# Mutating a nanobody against a pyrrolo-quinoline quinone repeat protein

The target was a pyrrolo-quinoline quinone repeat domain-containing protein from Chloroflexota, possibly just one domain of it. Its binding site consisted of β-strands and neighbouring loops.

Target sequence: MSGSVYIGSEDFTLRAFDSATGTPLWSYLTGGQVLGGPTATSSAVYFGSNDNNVYALDASTGANLWTVDRQRKWDTFGPENKRDYCR

Starting nanobody: QVQLQESGGGLVQAGGSLRLSCAASERTFSIKVMGWFRQGPGKEREFAAAIYKRGGLTYYADSVKGRFTISRDNDKNTVYLQMNSLKPDDTAVYYCAASRGNVFNLANPNAPFYYWGQGTQVTVSS

Here is the predicted structure of the unmutated complex.
Amino acid sequence: MSGSVYIGSEDFTLRAFDSATGTPLWSYLTGGQVLGGPTATSSAVYFGSNDNNVYALDASTGANLWTVDRQRKWDTFGPENKRDYCR
Amino acid sequence: QVQLQESGGGLVQAGGSLRLSCAASERTFSIKVMGWFRQGPGKEREFAAAIYKRGGLTYYADSVKGRFTISRDNDKNTVYLQMNSLKPDDTAVYYCAASRGNVFNLANPNAPFYYWGQGTQVTVSS
Repeated sequence: MSGSVYIGSEDFTLRAFDSATGTPLWSYLTGGQVLGGPTATSSAVYFGSNDNNVYALDASTGANLWTVDRQRKWDTFGPENKRDYCR
Repeated sequence: QVQLQESGGGLVQAGGSLRLSCAASERTFSIKVMGWFRQGPGKEREFAAAIYKRGGLTYYADSVKGRFTISRDNDKNTVYLQMNSLKPDDTAVYYCAASRGNVFNLANPNAPFYYWGQGTQVTVSS
């Protein structure tokens, strides 16, 4: 049973390889370095980029499923944030 | 809009070398991947090599790996294909291709390429 290995790179790509052989499968170029470890399921891979986005890609093809801007300031303490409870 | 112009094709003896060039004209840095494809007589077009313009990551078809080298000159918005140890089976029309898409997938290498050159003939005589 073969699977895939996903590696982020300082060249701005996320890369997929066959886990049994190391054969390159696909890559996806982001707008910044991909330094953190991705999280993968059988259908998708999730990772962050230094372009301030979080990506979800199809695990088998690398096609973009969704992208969201993680710099939205909802976790920062301040009046524009939905900080529900603090005492 | 992207226009691609290949050059460097011609006739060469088996065992010889040839270098193809492809210049891309565009006003912005929107092209992310460039590649070379080839179509031999009576055959379907097949992938040969690709390169990311950012960072220079390359891919090769198994049939050319070790003999062909793709490279880039981002200042001139140009990619090259250095073809060494040429064989008669390398005879084909070679097409330059370009993609604005972020993905490249070896299982379906044609899919991201929307822009194509006119092709340049390479003939390798025995």

No binding measurements enter this account; every structure and outcome was predicted. Residues are numbered sequentially along each chain, without an antibody numbering scheme. Each mutant was made from and compared with the parent, the best nanobody so far.

## 1. Phe104Leu

In the nanobody's CDR3, Phe104 made a backbone-to-backbone hydrogen bond with target Ser27. With leucine there, computed binding went down. The bond survived, but binder Lys32, Tyr52 and Leu57 lost packing contacts while other contacts formed. The ring may have helped position the binding loops.

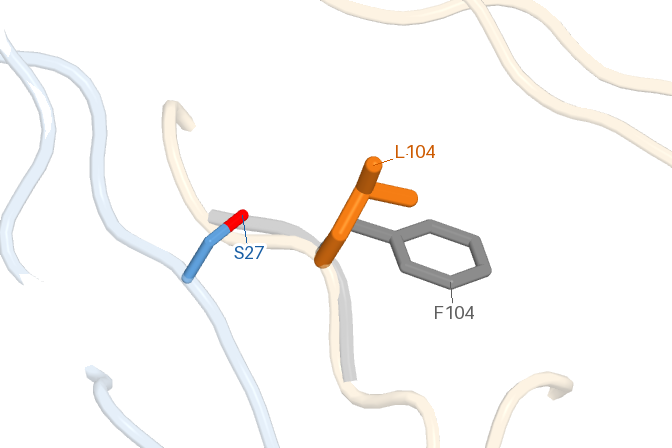
Phe104Leu beside target Ser27, with the old side chain gray, the new one orange and target residues blue. These views use one predicted model apiece and draw its polar contacts as dashes; the text counts only contacts that most of the models share.

## 2. Leu57Trp

Leu57, in CDR2, rested against target Arg15. The tryptophan mutant was a far poorer predicted binder. It could not be placed reliably on the target, perhaps because the bulky indole did not fit.

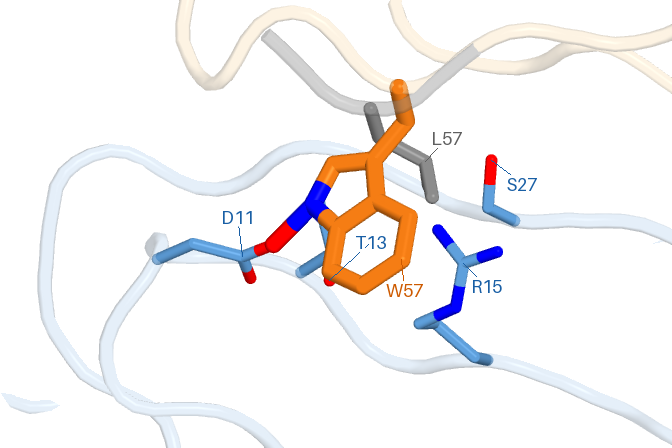
Leu57Trp with target Asp11, Thr13, Arg15 and Ser27.

## 3. Arg54Tyr/Val103Ile

CDR2's Arg54 lay against target Phe12 and Leu29, and CDR3's Val103 against target Gly62. Substituting tyrosine and isoleucine was predicted to be highly damaging. No dependable complex emerged, so neither mutation could be singled out.

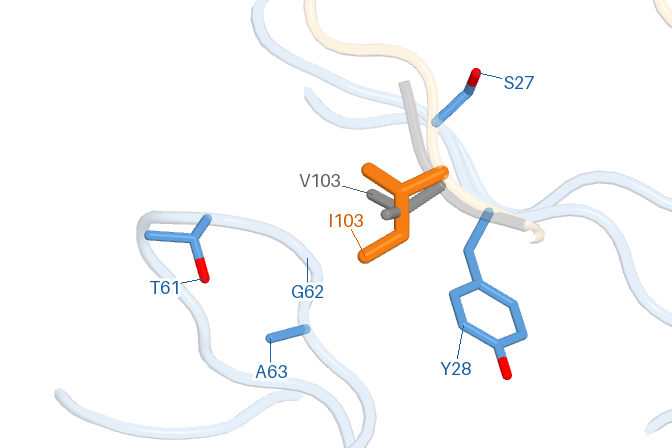
Val103Ile near target Tyr28, Thr61 and Gly62.

## 4. Tyr52Leu/Asn105Leu

Tyr52 in CDR2 hydrogen-bonded to the backbone and side chain of target Ser27 and packed against Ser27 and Leu29. Asn105 in CDR3 contacted target Trp26. With leucine at both positions, computed binding fell sharply. The binding geometry became uncertain, plausibly in part because leucine cannot supply tyrosine's hydrogen bonds.

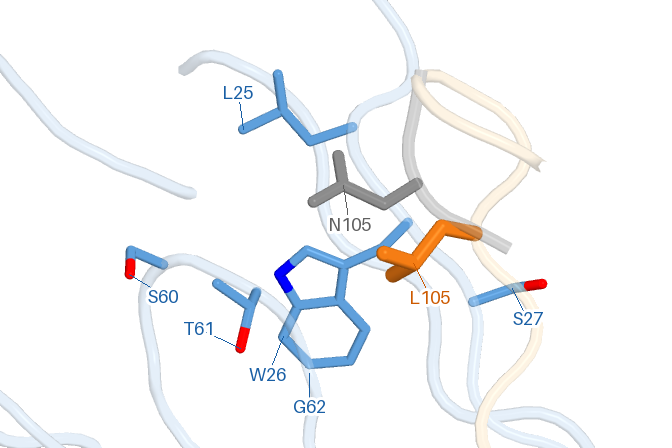
Asn105Leu beside target Leu25, Trp26 and Ser27.

## 5. Arg54Phe

Phenylalanine replaced the arginine spanning target Phe12 and Leu29. The modelled interface deteriorated greatly. Phe54 still met Phe12, but neither it nor binder Asn102 packed against Leu29. Arginine's flexibility and charge may better suit a patch bordered by target Glu10 and Asp11.

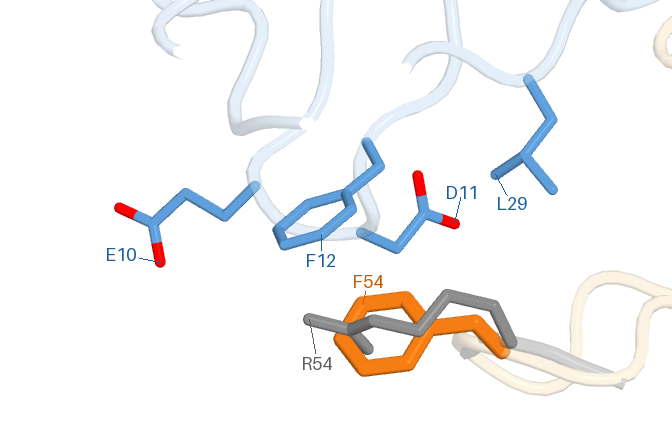
Arg54Phe with target Glu10, Asp11, Phe12 and Leu29.

## 6. Leu57Gln/Ala107Met

Binder Leu57 contacted target Arg15, whereas CDR3's Ala107 only grazed target Leu25. Introducing glutamine and methionine gave a much poorer predicted binder. Its placement was too uncertain for contacts to explain the loss.

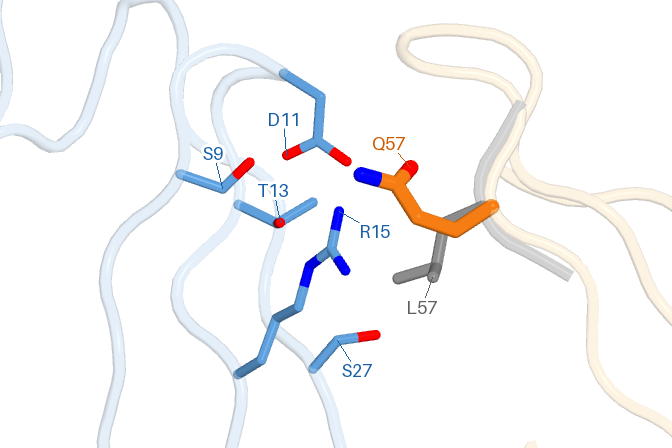
Leu57Gln, with the mutant superimposed on the parent's pose, near target Asp11, Thr13 and Arg15.

## 7. Thr58Ala/Val103Thr

Thr58 in CDR2 had no persistent target contact, and binder Val103 sat against target Gly62. Computed binding went up, and this mutant became the parent. Thr103 kept the packing and added a hydrogen bond to the Gly62 backbone. Threonine resembles valine in shape but offers a hydroxyl to the loop's peptide groups. That probably helped, although Thr58Ala may also have contributed.

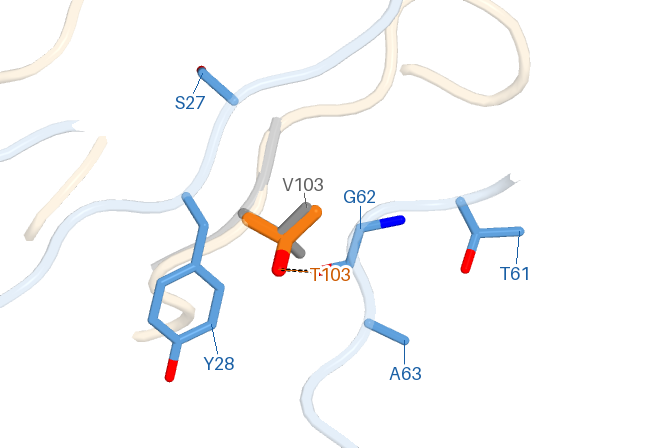
Val103Thr beside target Thr61, Gly62 and Ala63.

## 8. Tyr52Asp/Phe104Leu

Both original residues hydrogen-bonded to target Ser27, Phe104 through its backbone. Exchanging them for aspartate and leucine was predicted to be severely damaging. No convincing arrangement was found; aspartate was probably too short to stand in for tyrosine, and Phe104Leu had already been unfavorable alone.

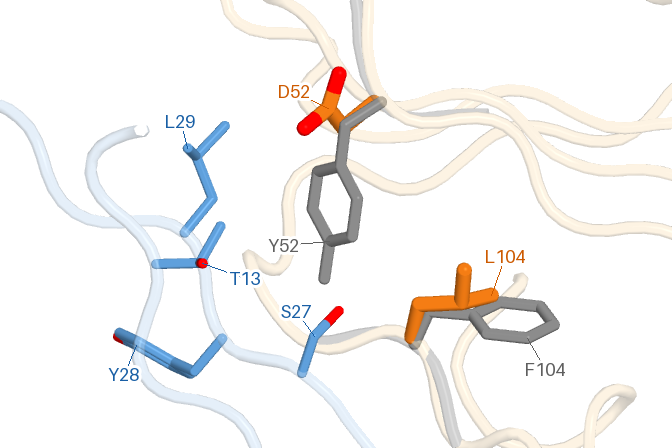
Tyr52Asp/Phe104Leu with target Thr13, Ser27, Tyr28 and Leu29.

## 9. Ala107Arg

Arginine replaced the CDR3 alanine that brushed target Leu25. The mutation was predicted to be advantageous and was carried forward. Arg107 touched Leu25 just as lightly, leaving the gain unexplained by direct contacts.

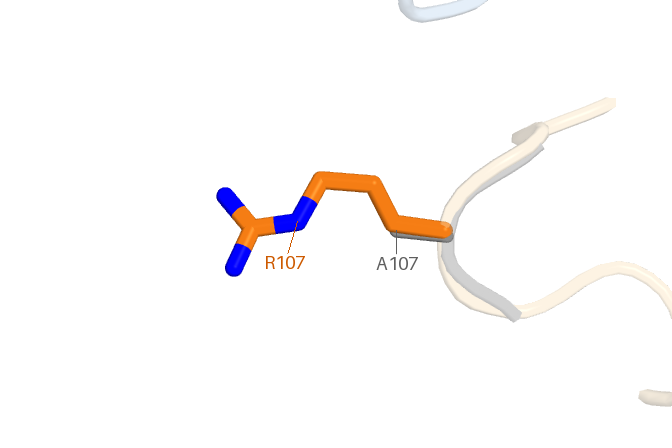
Ala107Arg, with no target residue near enough to draw.

## 10. Tyr52His/Asn102Gln

Binder Tyr52 engaged target Ser27 and Leu29. CDR3's Asn102 lay against target Tyr28 and Leu29, pairing with the latter's backbone. The modelled interface deteriorated markedly. Gln102 added hydrogen bonds to Tyr28 and the Leu29 backbone, but His52 lacked tyrosine's bond to the Ser27 backbone. That loss may have outweighed the additions.

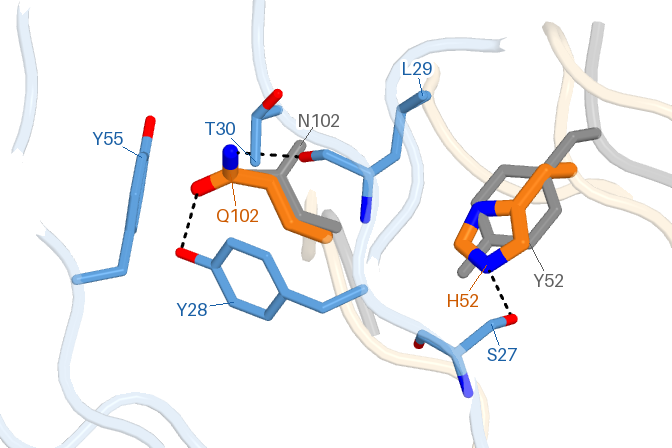
Tyr52His/Asn102Gln near target Ser27, Tyr28 and Leu29.

## 11. Arg54Lys/Gly55Lys

In CDR2, Arg54 contacted target Phe12 and Leu29, while Gly55 skimmed target Asp11. The double lysine mutant was a poorer predicted binder. Lys54 scarcely reached the target, and Lys55 instead packed against Asp11, Phe12 and Leu29. Binder Leu106 gained packing, but Lys32, Tyr52 and Leu57 lost earlier contacts, suggesting an unfavorable shift in fit.

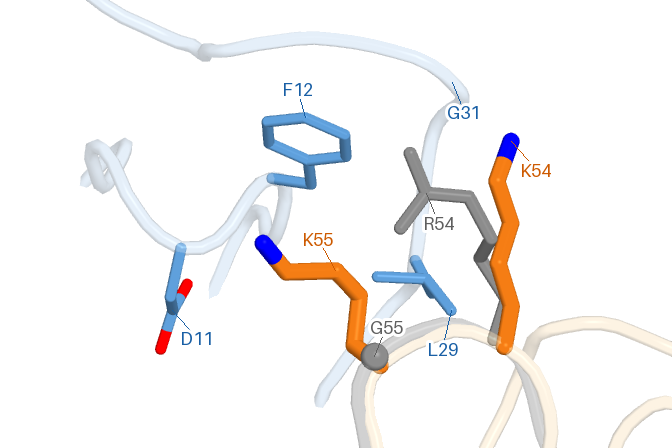
Arg54Lys/Gly55Lys, with the parent superimposed on the mutant's pose, near target Asp11, Phe12 and Leu29.

## 12. Phe104Leu

Phe104, backbone-paired with target Ser27, was changed to leucine again, now in the updated parent. Computed binding went down steeply. The pairing persisted and binder Arg107 gained a backbone bond to target Leu25, but the same packing contacts vanished as in the first mutant. This again suggested a structural role for the ring.

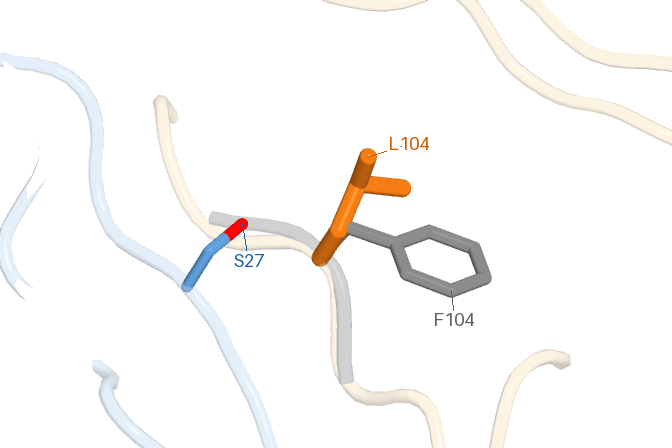
Phe104Leu next to target Ser27.

## 13. Tyr59Phe/Asn105Gly

CDR2's Tyr59 leaned on target Pro24 and hydrogen-bonded to Ser27, while binder Asn105 met target Trp26. Trimming both side chains was predicted to be very damaging. Phe59, lacking the hydroxyl, only grazed Ser27, and Gly105 hardly reached Leu25 and Trp26. Either loss could have been responsible.

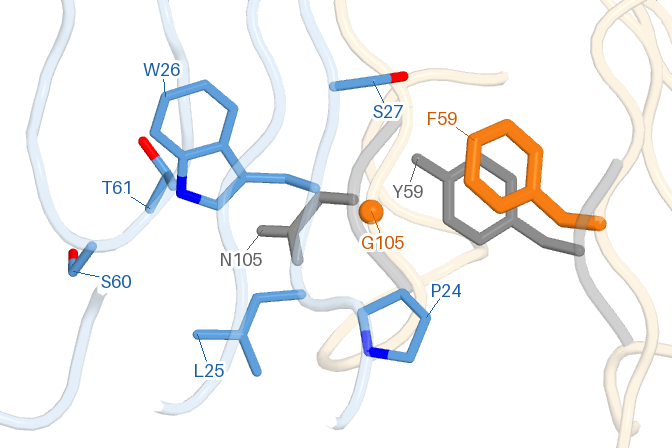
Tyr59Phe/Asn105Gly with target Pro24, Leu25, Trp26 and Ser27.

## 14. Tyr52His

Here the tyrosine contacting target Ser27 and Leu29 was mutated alone. A far poorer predicted binder resulted. His52 retained the packing and the bond to Ser27's side chain, but not the bond to its backbone. Although binder Tyr59 gained such a bond, it apparently could not compensate for histidine's shorter reach.

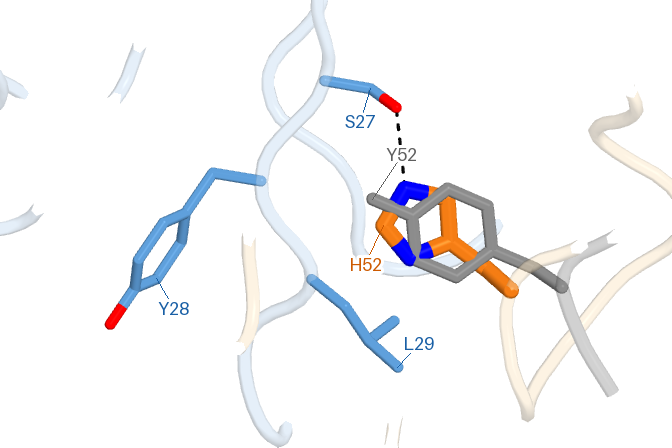
Tyr52His beside target Ser27, Tyr28 and Leu29.

## 15. Lys32Tyr

Lys32 in CDR1 lay against target Leu29. With tyrosine there, the modelled interface deteriorated substantially. Tyr32 still contacted Leu29 and CDR3 gained hydrogen bonds, yet binder Asn102 lost its packing with Leu29, as did binder Tyr59 with target Pro24. The wider ring may have disturbed the fit.

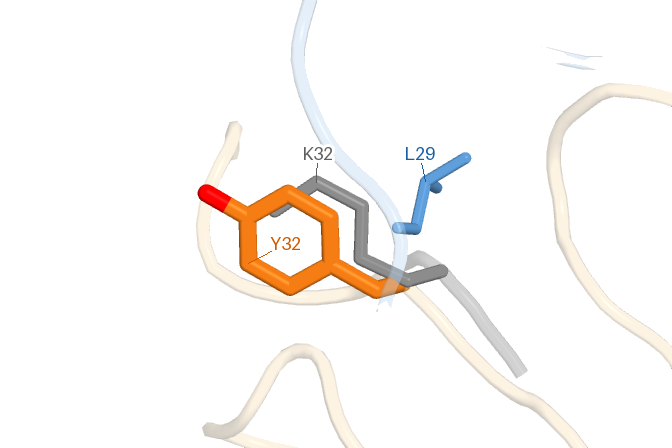
Lys32Tyr next to target Leu29.

## 16. Asn102Met/Thr103His

In CDR3, Asn102 contacted target Tyr28 and Leu29, and Thr103 hydrogen-bonded to target Gly62. Methionine and histidine sent computed binding far down. No trustworthy complex was obtained; possibly the larger side chains obstructed the close backbone pairing.

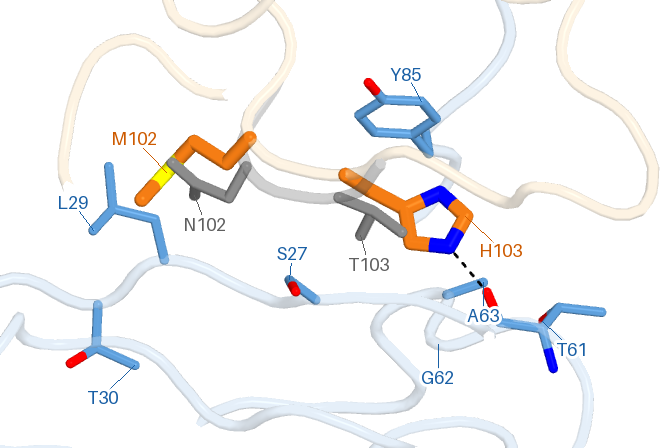
Asn102Met/Thr103His near target Ser27, Leu29 and Gly62.

## 17. Tyr52Phe/Tyr59Met

Both CDR2 tyrosines hydrogen-bonded to target Ser27. Their replacement by phenylalanine and methionine was predicted to be strongly damaging. The nanobody's position was left unresolved, consistent with a need for hydroxyl groups around this serine.

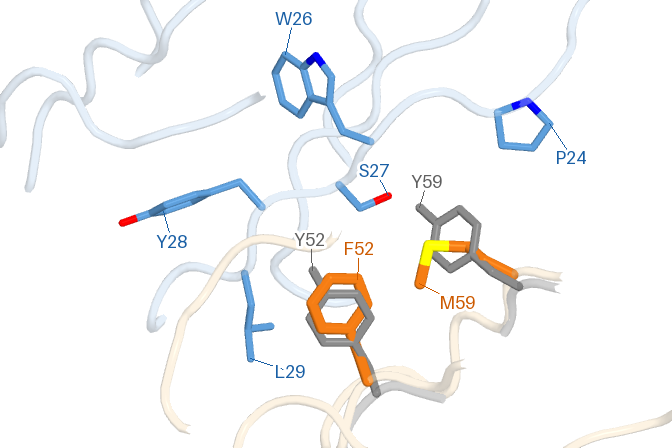
Tyr52Phe/Tyr59Met with target Pro24, Ser27 and Leu29.

## 18. Val33Ile/Asn110Glu

Neither Val33 in CDR1 nor Asn110 in CDR3 touched the target consistently. Computed binding went up, and both mutations were kept. Ile33 and Glu110 also lacked lasting contacts, so the interface did not explain the gain or reveal which mutation mattered.

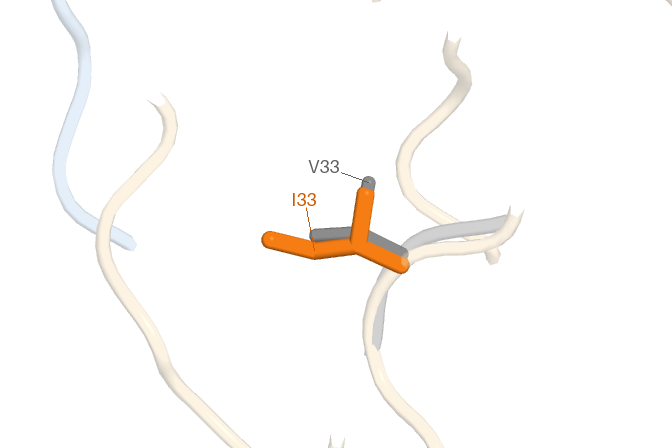
Val33Ile, with no target residue close enough to show.

## What the predictions favored

The best design carried Val33Ile/Thr58Ala/Val103Thr/Ala107Arg/Asn110Glu. It was a far better predicted binder than the starting nanobody, with a confidently modelled interface.

Final nanobody: QVQLQESGGGLVQAGGSLRLSCAASERTFSIKIMGWFRQGPGKEREFAAAIYKRGGLAYYADSVKGRFTISRDNDKNTVYLQMNSLKPDDTAVYYCAASRGNTFNLRNPEAPFYYWGQGTQVTVSS

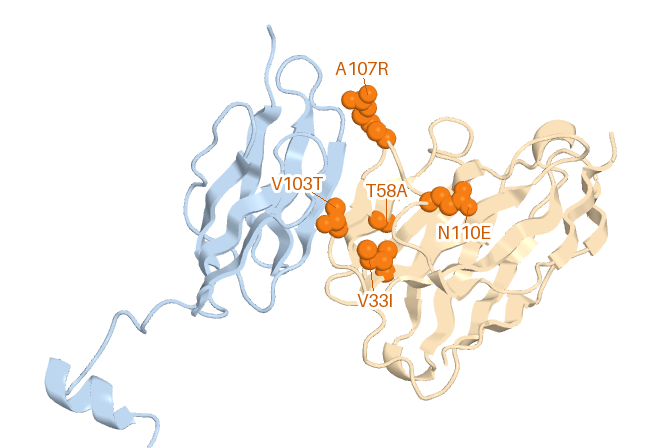
The final complex, with the target pale blue, the nanobody pale orange and mutated side chains as orange spheres.

The predictions favored a CDR3 running along the target's strand, with binder Asn102, Phe104 and Leu106 pairing through their backbones with target Leu29, Ser27 and Leu25. Side chains mattered here too: phenylalanine was preferred to leucine at 104, Asn105 rested on target Trp26, and a small hydroxyl-bearing residue at 103 appeared to suit target Gly62.

In CDR2, the favored arrangement had tyrosines at 52 and 59 hydrogen-bonding to target Ser27, with the clearest evidence for Tyr52. Around them, long, flexible Lys32 and Arg54 met target Leu29 and Phe12, and medium-sized, nonpolar Leu57 met target Arg15.

The predictions argued against replacing those tyrosines, putting aromatic rings at binder positions 32, 54 or 57, or enlarging 102 and 103 together. They favored keeping this core intact, with changes confined to a shape-preserving polar substitution and positions making little or no direct contact.